# Fitting a nanobody to lumazine synthase

Our target is bacterial 6,7-dimethyl-8-ribityllumazine synthase, an enzyme of riboflavin biosynthesis. The site spans two helical stretches and their neighboring loops, where hydrophobic side chains lie among charged ones.

Here is the target: MARIFEGGLSGEGARFGLVVSRFNELITRPLLEGALGALRRHGVREEDVDVAWVPGAFEIPVVAQKMAESGRYNAVVALGAVIRGATPHFDYVAGEAAKGVAAAALKTGVPVIFGVLTTDTIEQAVERAGTKGGNKGWDAAVSAVEMADLMRRLSRAVEEDGHRVVEQ

And here is our starting nanobody: QWQLVESGGGLVQAGGSLRLSCTASGFTLSNRLSGWYRQTAGNEREWVAFITSNGYRNYADSVKGRFTISRDNAKNTVYLQMNSLKPEDTAVYYCATDNIDYYGRVSWGQGTPVTVSS

In silico complex, binder last:
Amino acid sequence: MARIFEGGLSGEGARFGLVVSRFNELITRPLLEGALGALRRHGVREEDVDVAWVPGAFEIPVVAQKMAESGRYNAVVALGAVIRGATPHFDYVAGEAAKGVAAAALKTGVPVIFGVLTTDTIEQAVERAGTKGGNKGWDAAVSAVEMADLMRRLSRAVEEDGHRVVEQ
Amino acid sequence: QWQLVESGGGLVQAGGSLRLSCTASGFTLSNRLSGWYRQTAGNEREWVAFITSNGYRNYADSVKGRFTISRDNAKNTVYLQMNSLKPEDTAVYYCATDNIDYYGRVSWGQGTPVTVSS
Repeated sequence: MARIFEGGLSGEGARFGLVVSRFNELITRPLLEGALGALRRHGVREEDVDVAWVPGAFEIPVVAQKMAESGRYNAVVALGAVIRGATPHFDYVAGEAAKGVAAAALKTGVPVIFGVLTTDTIEQAVERAGTKGGNKGWDAAVSAVEMADLMRRLSRAVEEDGHRVVEQ
Repeated sequence: QWQLVESGGGLVQAGGSLRLSCTASGFTLSNRLSGWYRQTAGNEREWVAFITSNGYRNYADSVKGRFTISRDNAKNTVYLQMNSLKPEDTAVYYCATDNIDYYGRVSWGQGTPVTVSS
């Protein structure tokens, strides 16, 4: 029978870093509130969460990587809102933020959750920045809790397997 | 000169109601995202409600069912009707809107204090 690993939704004992862009602050502030609410709901202590504000989504990856590299966090959450404008800059900013967050996670082995809204309209963004059932910040934080616990379980299993190898 | 002016705050008993107003001068609210935020001492500003240019509205869980955001385009004014007020609603309330520039920065009013006594 295959051994199955699934992360639970208890954040007790875990530490989280949140990187939030100030660009579109009317939207990103409730994203942050949603993320903080989700972490609290899942047992994460307030002193175990650090929040870093950055100017825009383009600056998210470098800060997310710095947090992930620090060794202090079990997961990092990126929060932002990139809304299509009249120029092609939207695709460039959204793409570079997504690529950079993925690269930071792979380089460090620390989950970095992409909680950045990338929408065509403001209405689409506000629909996902309101209630906990419709808040991408909340959903991203729940994913961060799950990923932090999954990574912990995988690490413990490797360690336990190494200690339990007994020749018969 | 572009301004947001809040009014309607004050002292009210728990269970009571207040209506906050936010009037823009120098620019038009009808094509912008507007919202209400509130702040208690020592804390970050907390989101309360949105209204979009298309009239979509959304609310923080803590005020849903008690507060209503609305806009009167002819008066260039956004309202927050606050019903069934609780002492926990005590805060300085700020109106905010997307800045008229293309950087997505926010214009804030000066705030109107609301005190809900038990």

Every structure and outcome we discuss is computed, and none has been tested at the bench. Numbering runs sequentially along each chain, without an antibody scheme.

At the start, the binder's Leu33, Tyr37 and Phe50 gather around target Leu26. From CDR2, Thr52, Asn54 and Tyr56 meet target Glu123, while framework Glu44 forms a salt bridge with target Arg29. All our changes are to the binder.

## T52N + D98I

T52N + D98I is predicted to be strongly unfavorable for binding. In the starting design, Thr52 of CDR2 rests against target Glu123, and Asp98 of CDR3 against target Leu26. The mutant cannot be placed reliably, so we have no new contacts to explain the loss, and we keep the start.

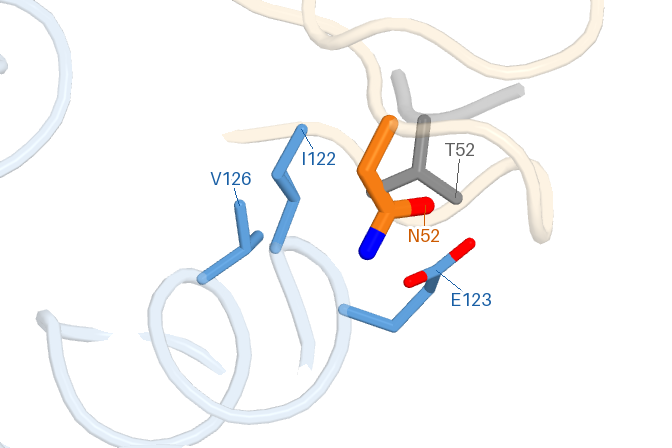
T52N beside target Ile122, Glu123 and Val126, with the old side chain gray, the new one orange and target residues blue. In every panel, a dashed line is a polar contact in that particular model; the discussion ignores those that don't recur across predictions.

## L33Y + T52I

The model suggests that L33Y + T52I leaves affinity far lower than before. Leu33, in CDR1, normally nestles among target Leu26, Ile27, Ile122 and Val126. Tyrosine may crowd that greasy patch, and isoleucine removes a hydroxyl beside target Glu123, but without a dependable pose both explanations are guesses.

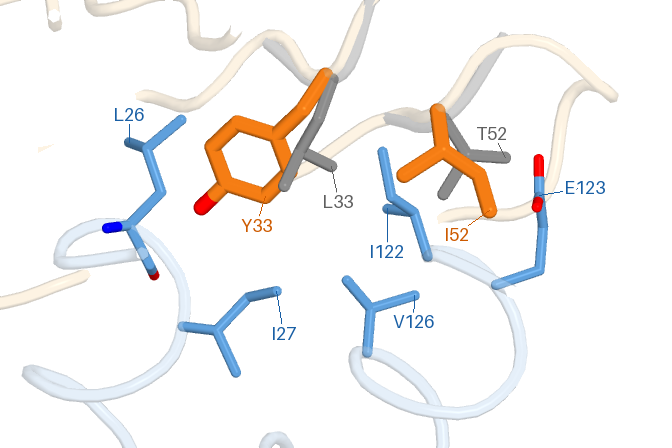
L33Y + T52I laid onto the earlier pose, with target Leu26, Ile27, Ile122, Glu123 and Val126.

## Y56I + A96W

Predicted binding by the Y56I + A96W mutant falls far behind the best design so far. Tyr56 had leaned on target Glu123, while Ala96 in CDR3 only grazed target Leu26. No clear binding mode emerges; perhaps the ring is missed, or tryptophan lacks room.

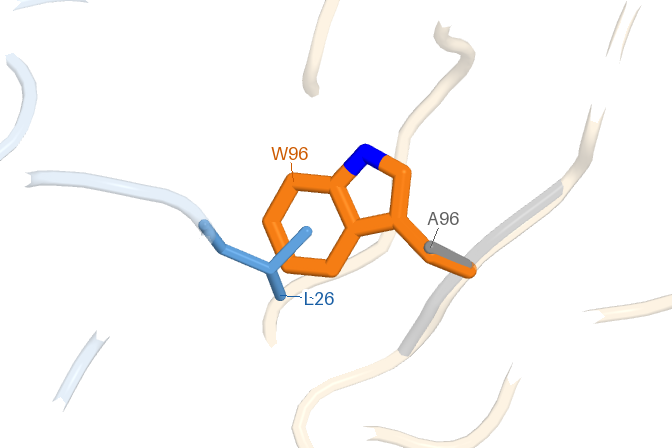
A96W laid onto the earlier pose, next to target Leu26.

## F50Y + N54D

We flag F50Y + N54D as probably much looser in the model. Phe50 in CDR2 had covered target Leu26, Pro30 and Val126, and Asn54 had hydrogen-bonded to target Glu123. The mutant's placement is uncertain, but either a hydroxyl on that nonpolar surface or an acid facing glutamate could be costly.

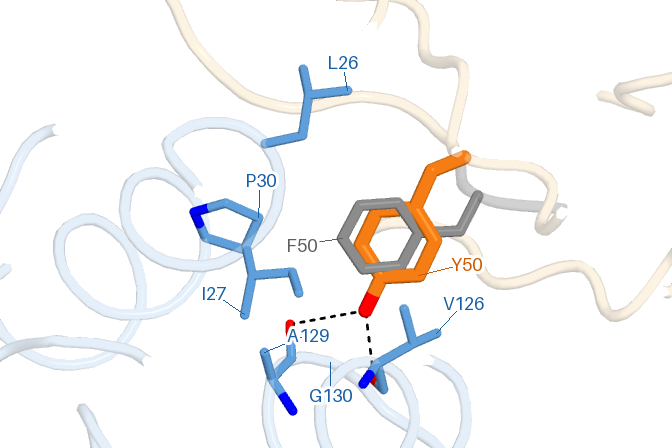
F50Y among target Leu26, Ile27, Pro30 and Val126.

## N54Q + Y103N

The N54Q + Y103N mutant's computed grip is about as tight as before. Gln54 still touches target Glu123 but loses the hydrogen bond, and CDR3 position 103 skims target Phe23 either way. Elsewhere, binder Glu46 reaches target Glu33, while Phe50 lets go of target Leu26 and Pro30. These shifts may offset one another, and we stay with the start.

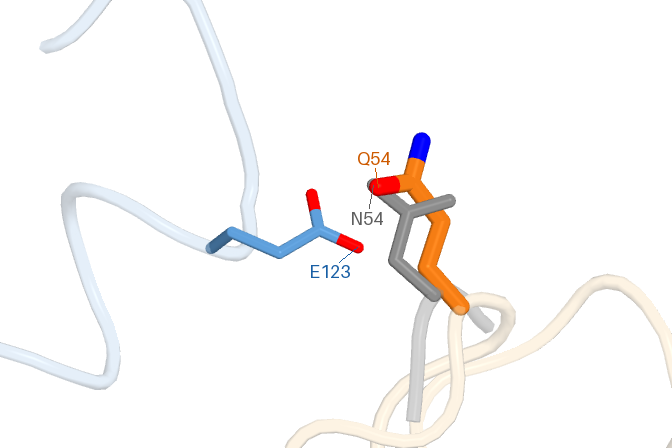
N54Q beside target Glu123.

## N54R + D98V

For N54R + D98V, the prediction is a large decrease in binding. On paper, arginine complements target Glu123, the partner of Asn54, and valine suits target Leu26, the neighbor of Asp98. Yet no trustworthy complex appears, and the old contacts do not tell us why.

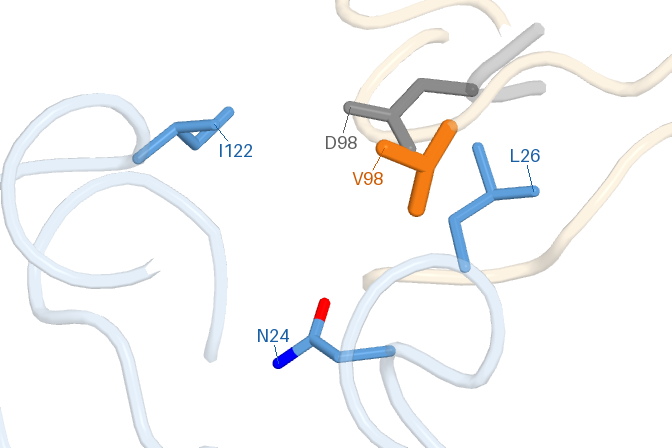
D98V with target Asn24, Leu26 and Ile122.

## L33F + Y56L

L33F + Y56L is computed to be highly unfavorable for binding. Phenylalanine keeps position 33 hydrophobic, but may be the wrong shape for the patch around target Leu26 and Ile122. Leucine also removes the ring beside target Glu123. With no settled pose, we cannot separate those possibilities.

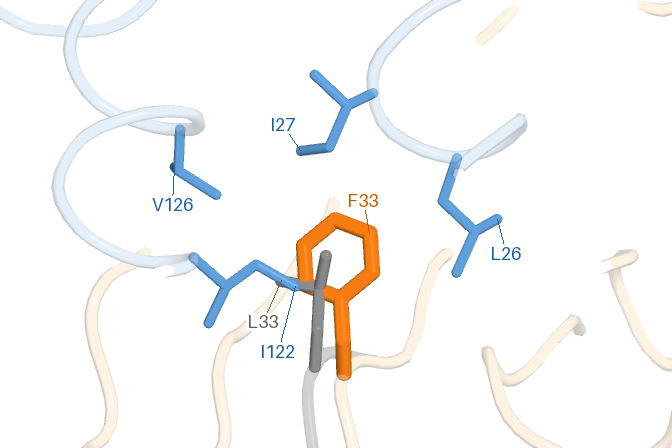
L33F among target Leu26, Ile27, Ile122 and Val126.

## Y56N + Y59F

The model suggests that Y56N + Y59F lowers affinity. In CDR2, Tyr59 had only brushed target Thr131, whereas Tyr56 lay against target Glu123. We might therefore suspect the lost ring at 56, although the mutant gives us no reliable geometry to check.

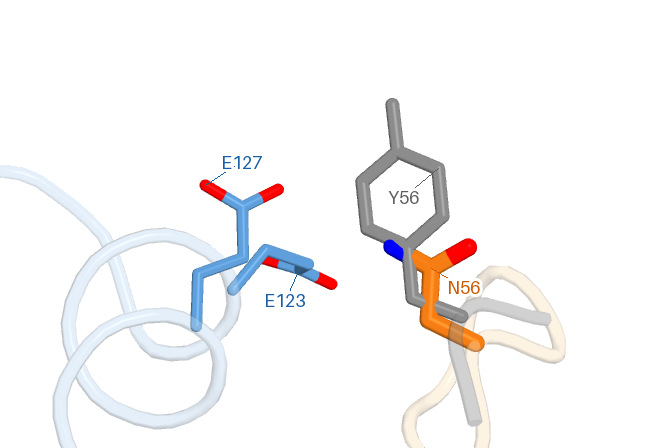
Y56N near target Glu123 and Glu127.

## S53G + V106F

Modelled binding by the S53G + V106F mutant trails the best design so far by a wide margin. Ser53 had hardly reached target Glu123, while Val106 in CDR3 sat against target Glu25 and Leu26. Glycine may loosen CDR2, or phenylalanine may be too bulky; the new arrangement is unresolved.

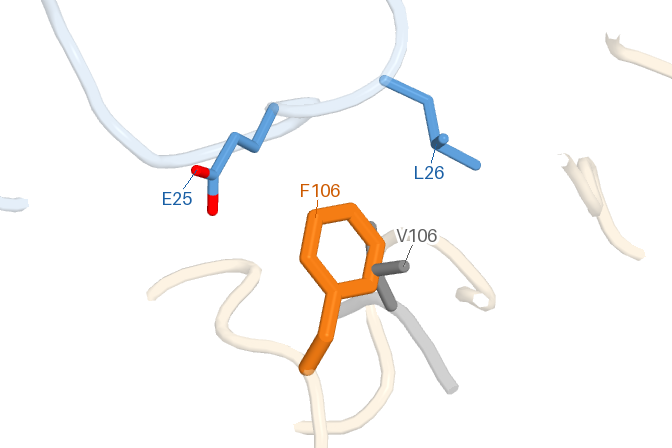
V106F beside target Glu25 and Leu26.

## L33V + F50V

We flag L33V + F50V as likely to bind far more loosely, going by the prediction. Both original side chains touch target Leu26 and Val126, and both replacements are smaller. The mutant finds no convincing position, plausibly because the hydrophobic center is underfilled. Our best design so far is still the start.

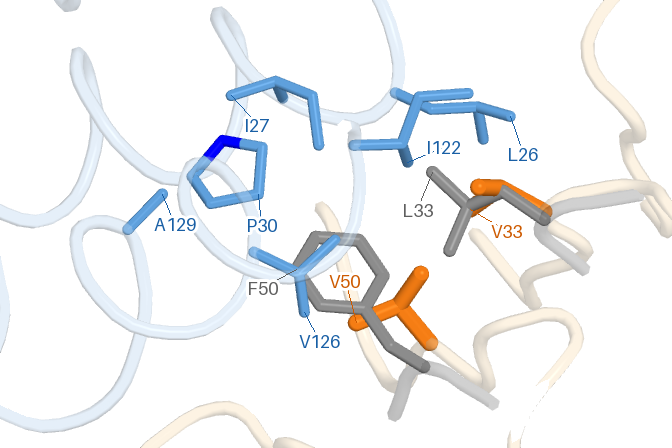
L33V + F50V facing target Leu26, Ile27, Pro30, Ile122 and Val126.

## Y56F + V106A

The Y56F + V106A mutant's predicted grip is tighter than before. Where tyrosine met only target Glu123, Phe56 also reaches Val126 and Glu127, suggesting that the ring settles better without its hydroxyl. Ala106 retains valine's contacts with target Glu25 and Leu26. Framework Trp108 now lies against target Arg29, although the salt bridge from binder Glu44 disappears. We cannot credit either change alone, and we carry both forward.

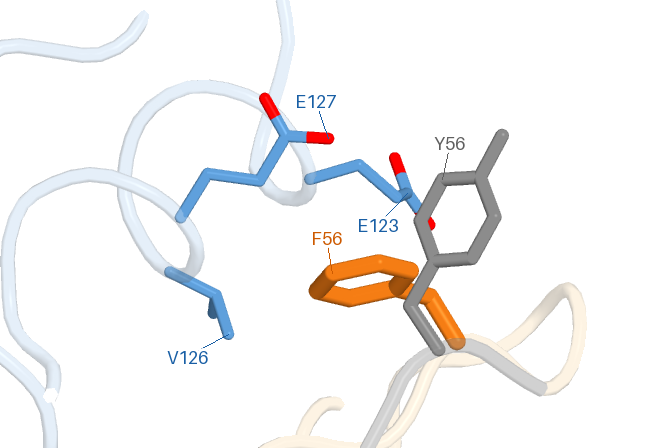
Y56F with target Glu123, Val126 and Glu127.

## T52Y + S53K

For T52Y + S53K, computed binding shows a steep decrease. In the best design so far, Thr52 touches target Ile122 and hydrogen-bonds to Glu123, while Ser53 has no consistent partner. Tyrosine may not fit where threonine does, but the mutant's pose is too uncertain to say.

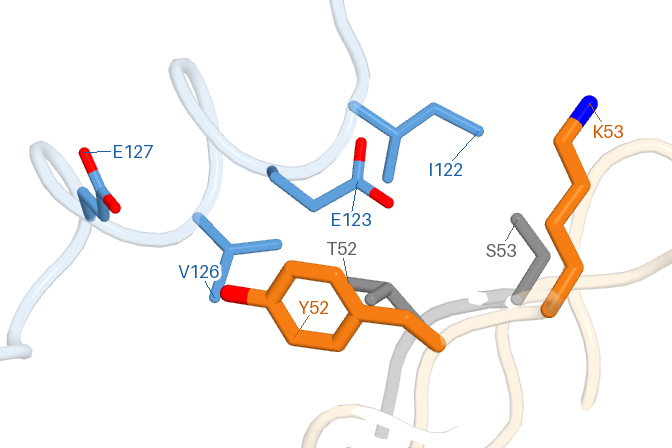
T52Y + S53K near target Ile122, Glu123, Val126 and Glu127.

## D98Q + Y103G

D98Q + Y103G is predicted to be favorable for binding. By now Asp98 only grazes target Leu26. Gln98 lies against target Asn24 and Leu26, hydrogen-bonding to Asn24 and to the backbone of Glu25 and Leu26. A longer, neutral amide can both donate and accept hydrogen bonds, which may suit this edge better than an acid.

Position 103 still just skims target Phe23. The binder's Glu44 regains its salt bridge, while Ala106 leaves target Leu26. The contacts point toward glutamine, but glycine may help too, and we keep both.

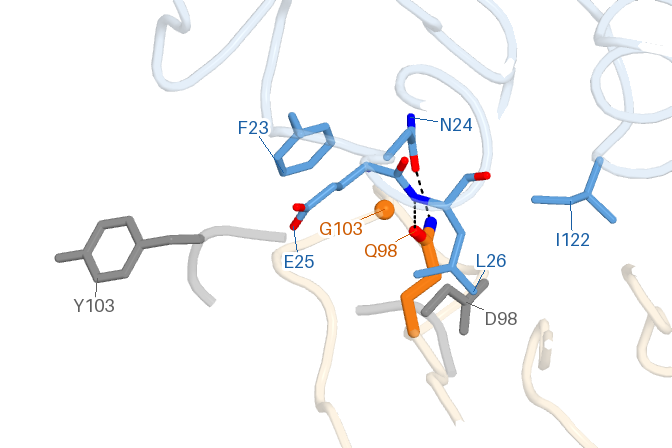
D98Q + Y103G with target Phe23, Asn24, Glu25 and Leu26.

## N54Y + Y102Q

The model suggests that N54Y + Y102Q leaves affinity lower than before. Tyr54 touches target Glu123 without asparagine's hydrogen bond, and CDR3 position 102 goes from no stable contact to brushing target Phe23. The earlier Gln54 mutant lost that same bond without an overall penalty, so bulk or the change at 102 may matter here.

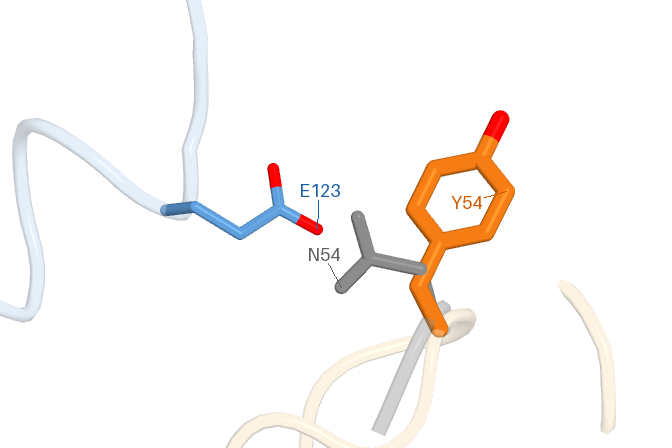
N54Y beside target Glu123.

## N54S + N58A

Predicted binding by the N54S + N58A mutant surpasses that of the best design so far. Ser54 keeps the hydrogen bond to target Glu123 while giving up the packing, and Ala58 in CDR2 touches target Thr131 as asparagine did.

Elsewhere, Phe50 gains target Ile27, and the Ala106 backbone hydrogen-bonds to target Glu25. In exchange, Leu33 loses target Val126, and Gln98 loses target Leu26. Smaller side chains may let the binder reseat, though these mixed shifts offer no simple explanation. We carry both changes forward.

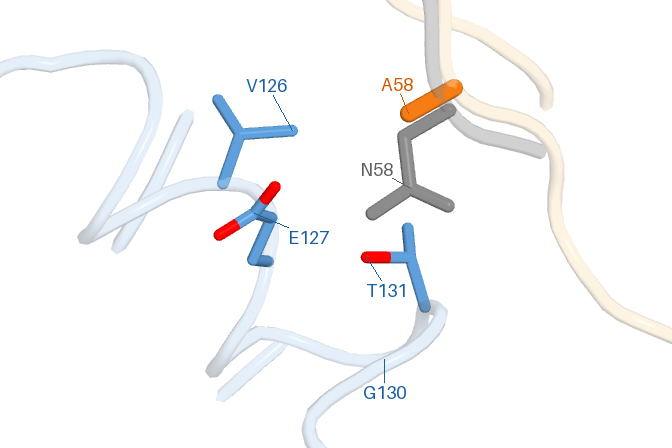
N58A near target Val126, Glu127, Gly130 and Thr131.

## G35Q + A106T

We flag G35Q + A106T as probably far looser in the model. Gly35 in CDR1 had sat just within reach of target Leu26, and Ala106 had held target Glu25 through packing and a backbone hydrogen bond. No credible pose remains. Since threonine is about the size of the original valine, crowding by Gln35 is a reasonable suspicion, though untested alone.

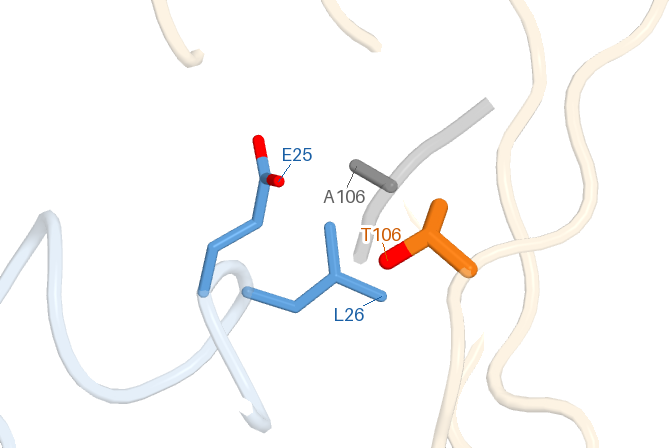
A106T beside target Glu25 and Leu26.

## Y56F + V106A + D98Q + Y103G + N54S + N58A

Together, these changes give our best design overall. It is predicted to bind far better than the start, with moderate confidence in its interface.

Here is its sequence: QWQLVESGGGLVQAGGSLRLSCTASGFTLSNRLSGWYRQTAGNEREWVAFITSSGFRAYADSVKGRFTISRDNAKNTVYLQMNSLKPEDTAVYYCATQNIDYGGRASWGQGTPVTVSS

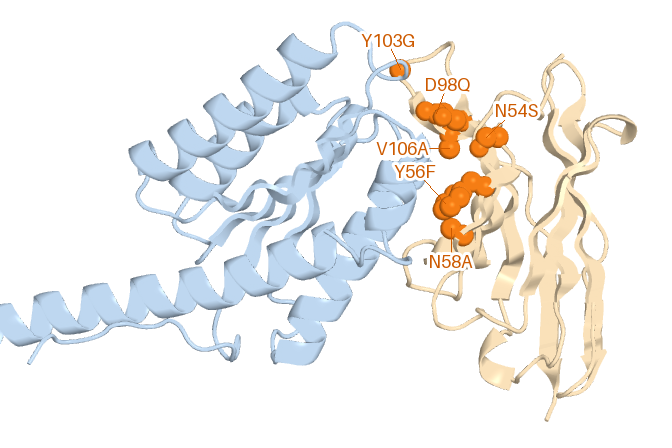
The whole final complex, with the target pale blue, the binder pale orange and side chains that differ from the start as orange spheres.

So what does this target want? The predictions favor a hydrophobic center, with binder Leu33 and Phe50 over target Leu26 and Ile27. The framework supports it: Tyr37 hydrogen-bonds to the target's Leu26 backbone, Trp47 covers target Pro30, and Glu44 and Trp108 engage target Arg29.

Around target Glu123, they favor small hydrogen-bonding side chains, Thr52 and Ser54, beside the plain aromatic ring of Phe56, with a compact Ala58 nearby. At target Asn24 and Glu25, they favor a neutral amide, Gln98, and a small Ala106, accompanied by Gly103.

As for what to avoid, predicted binding suffers in mutants that resize binder positions 33 or 50, replace Thr52, remove the ring at 56, put a branched hydrophobe at 98, or put a charge or a ring at 54. The same goes for added bulk at 35, 96 or 106. Every change here comes paired with another, so each of these preferences remains an inference.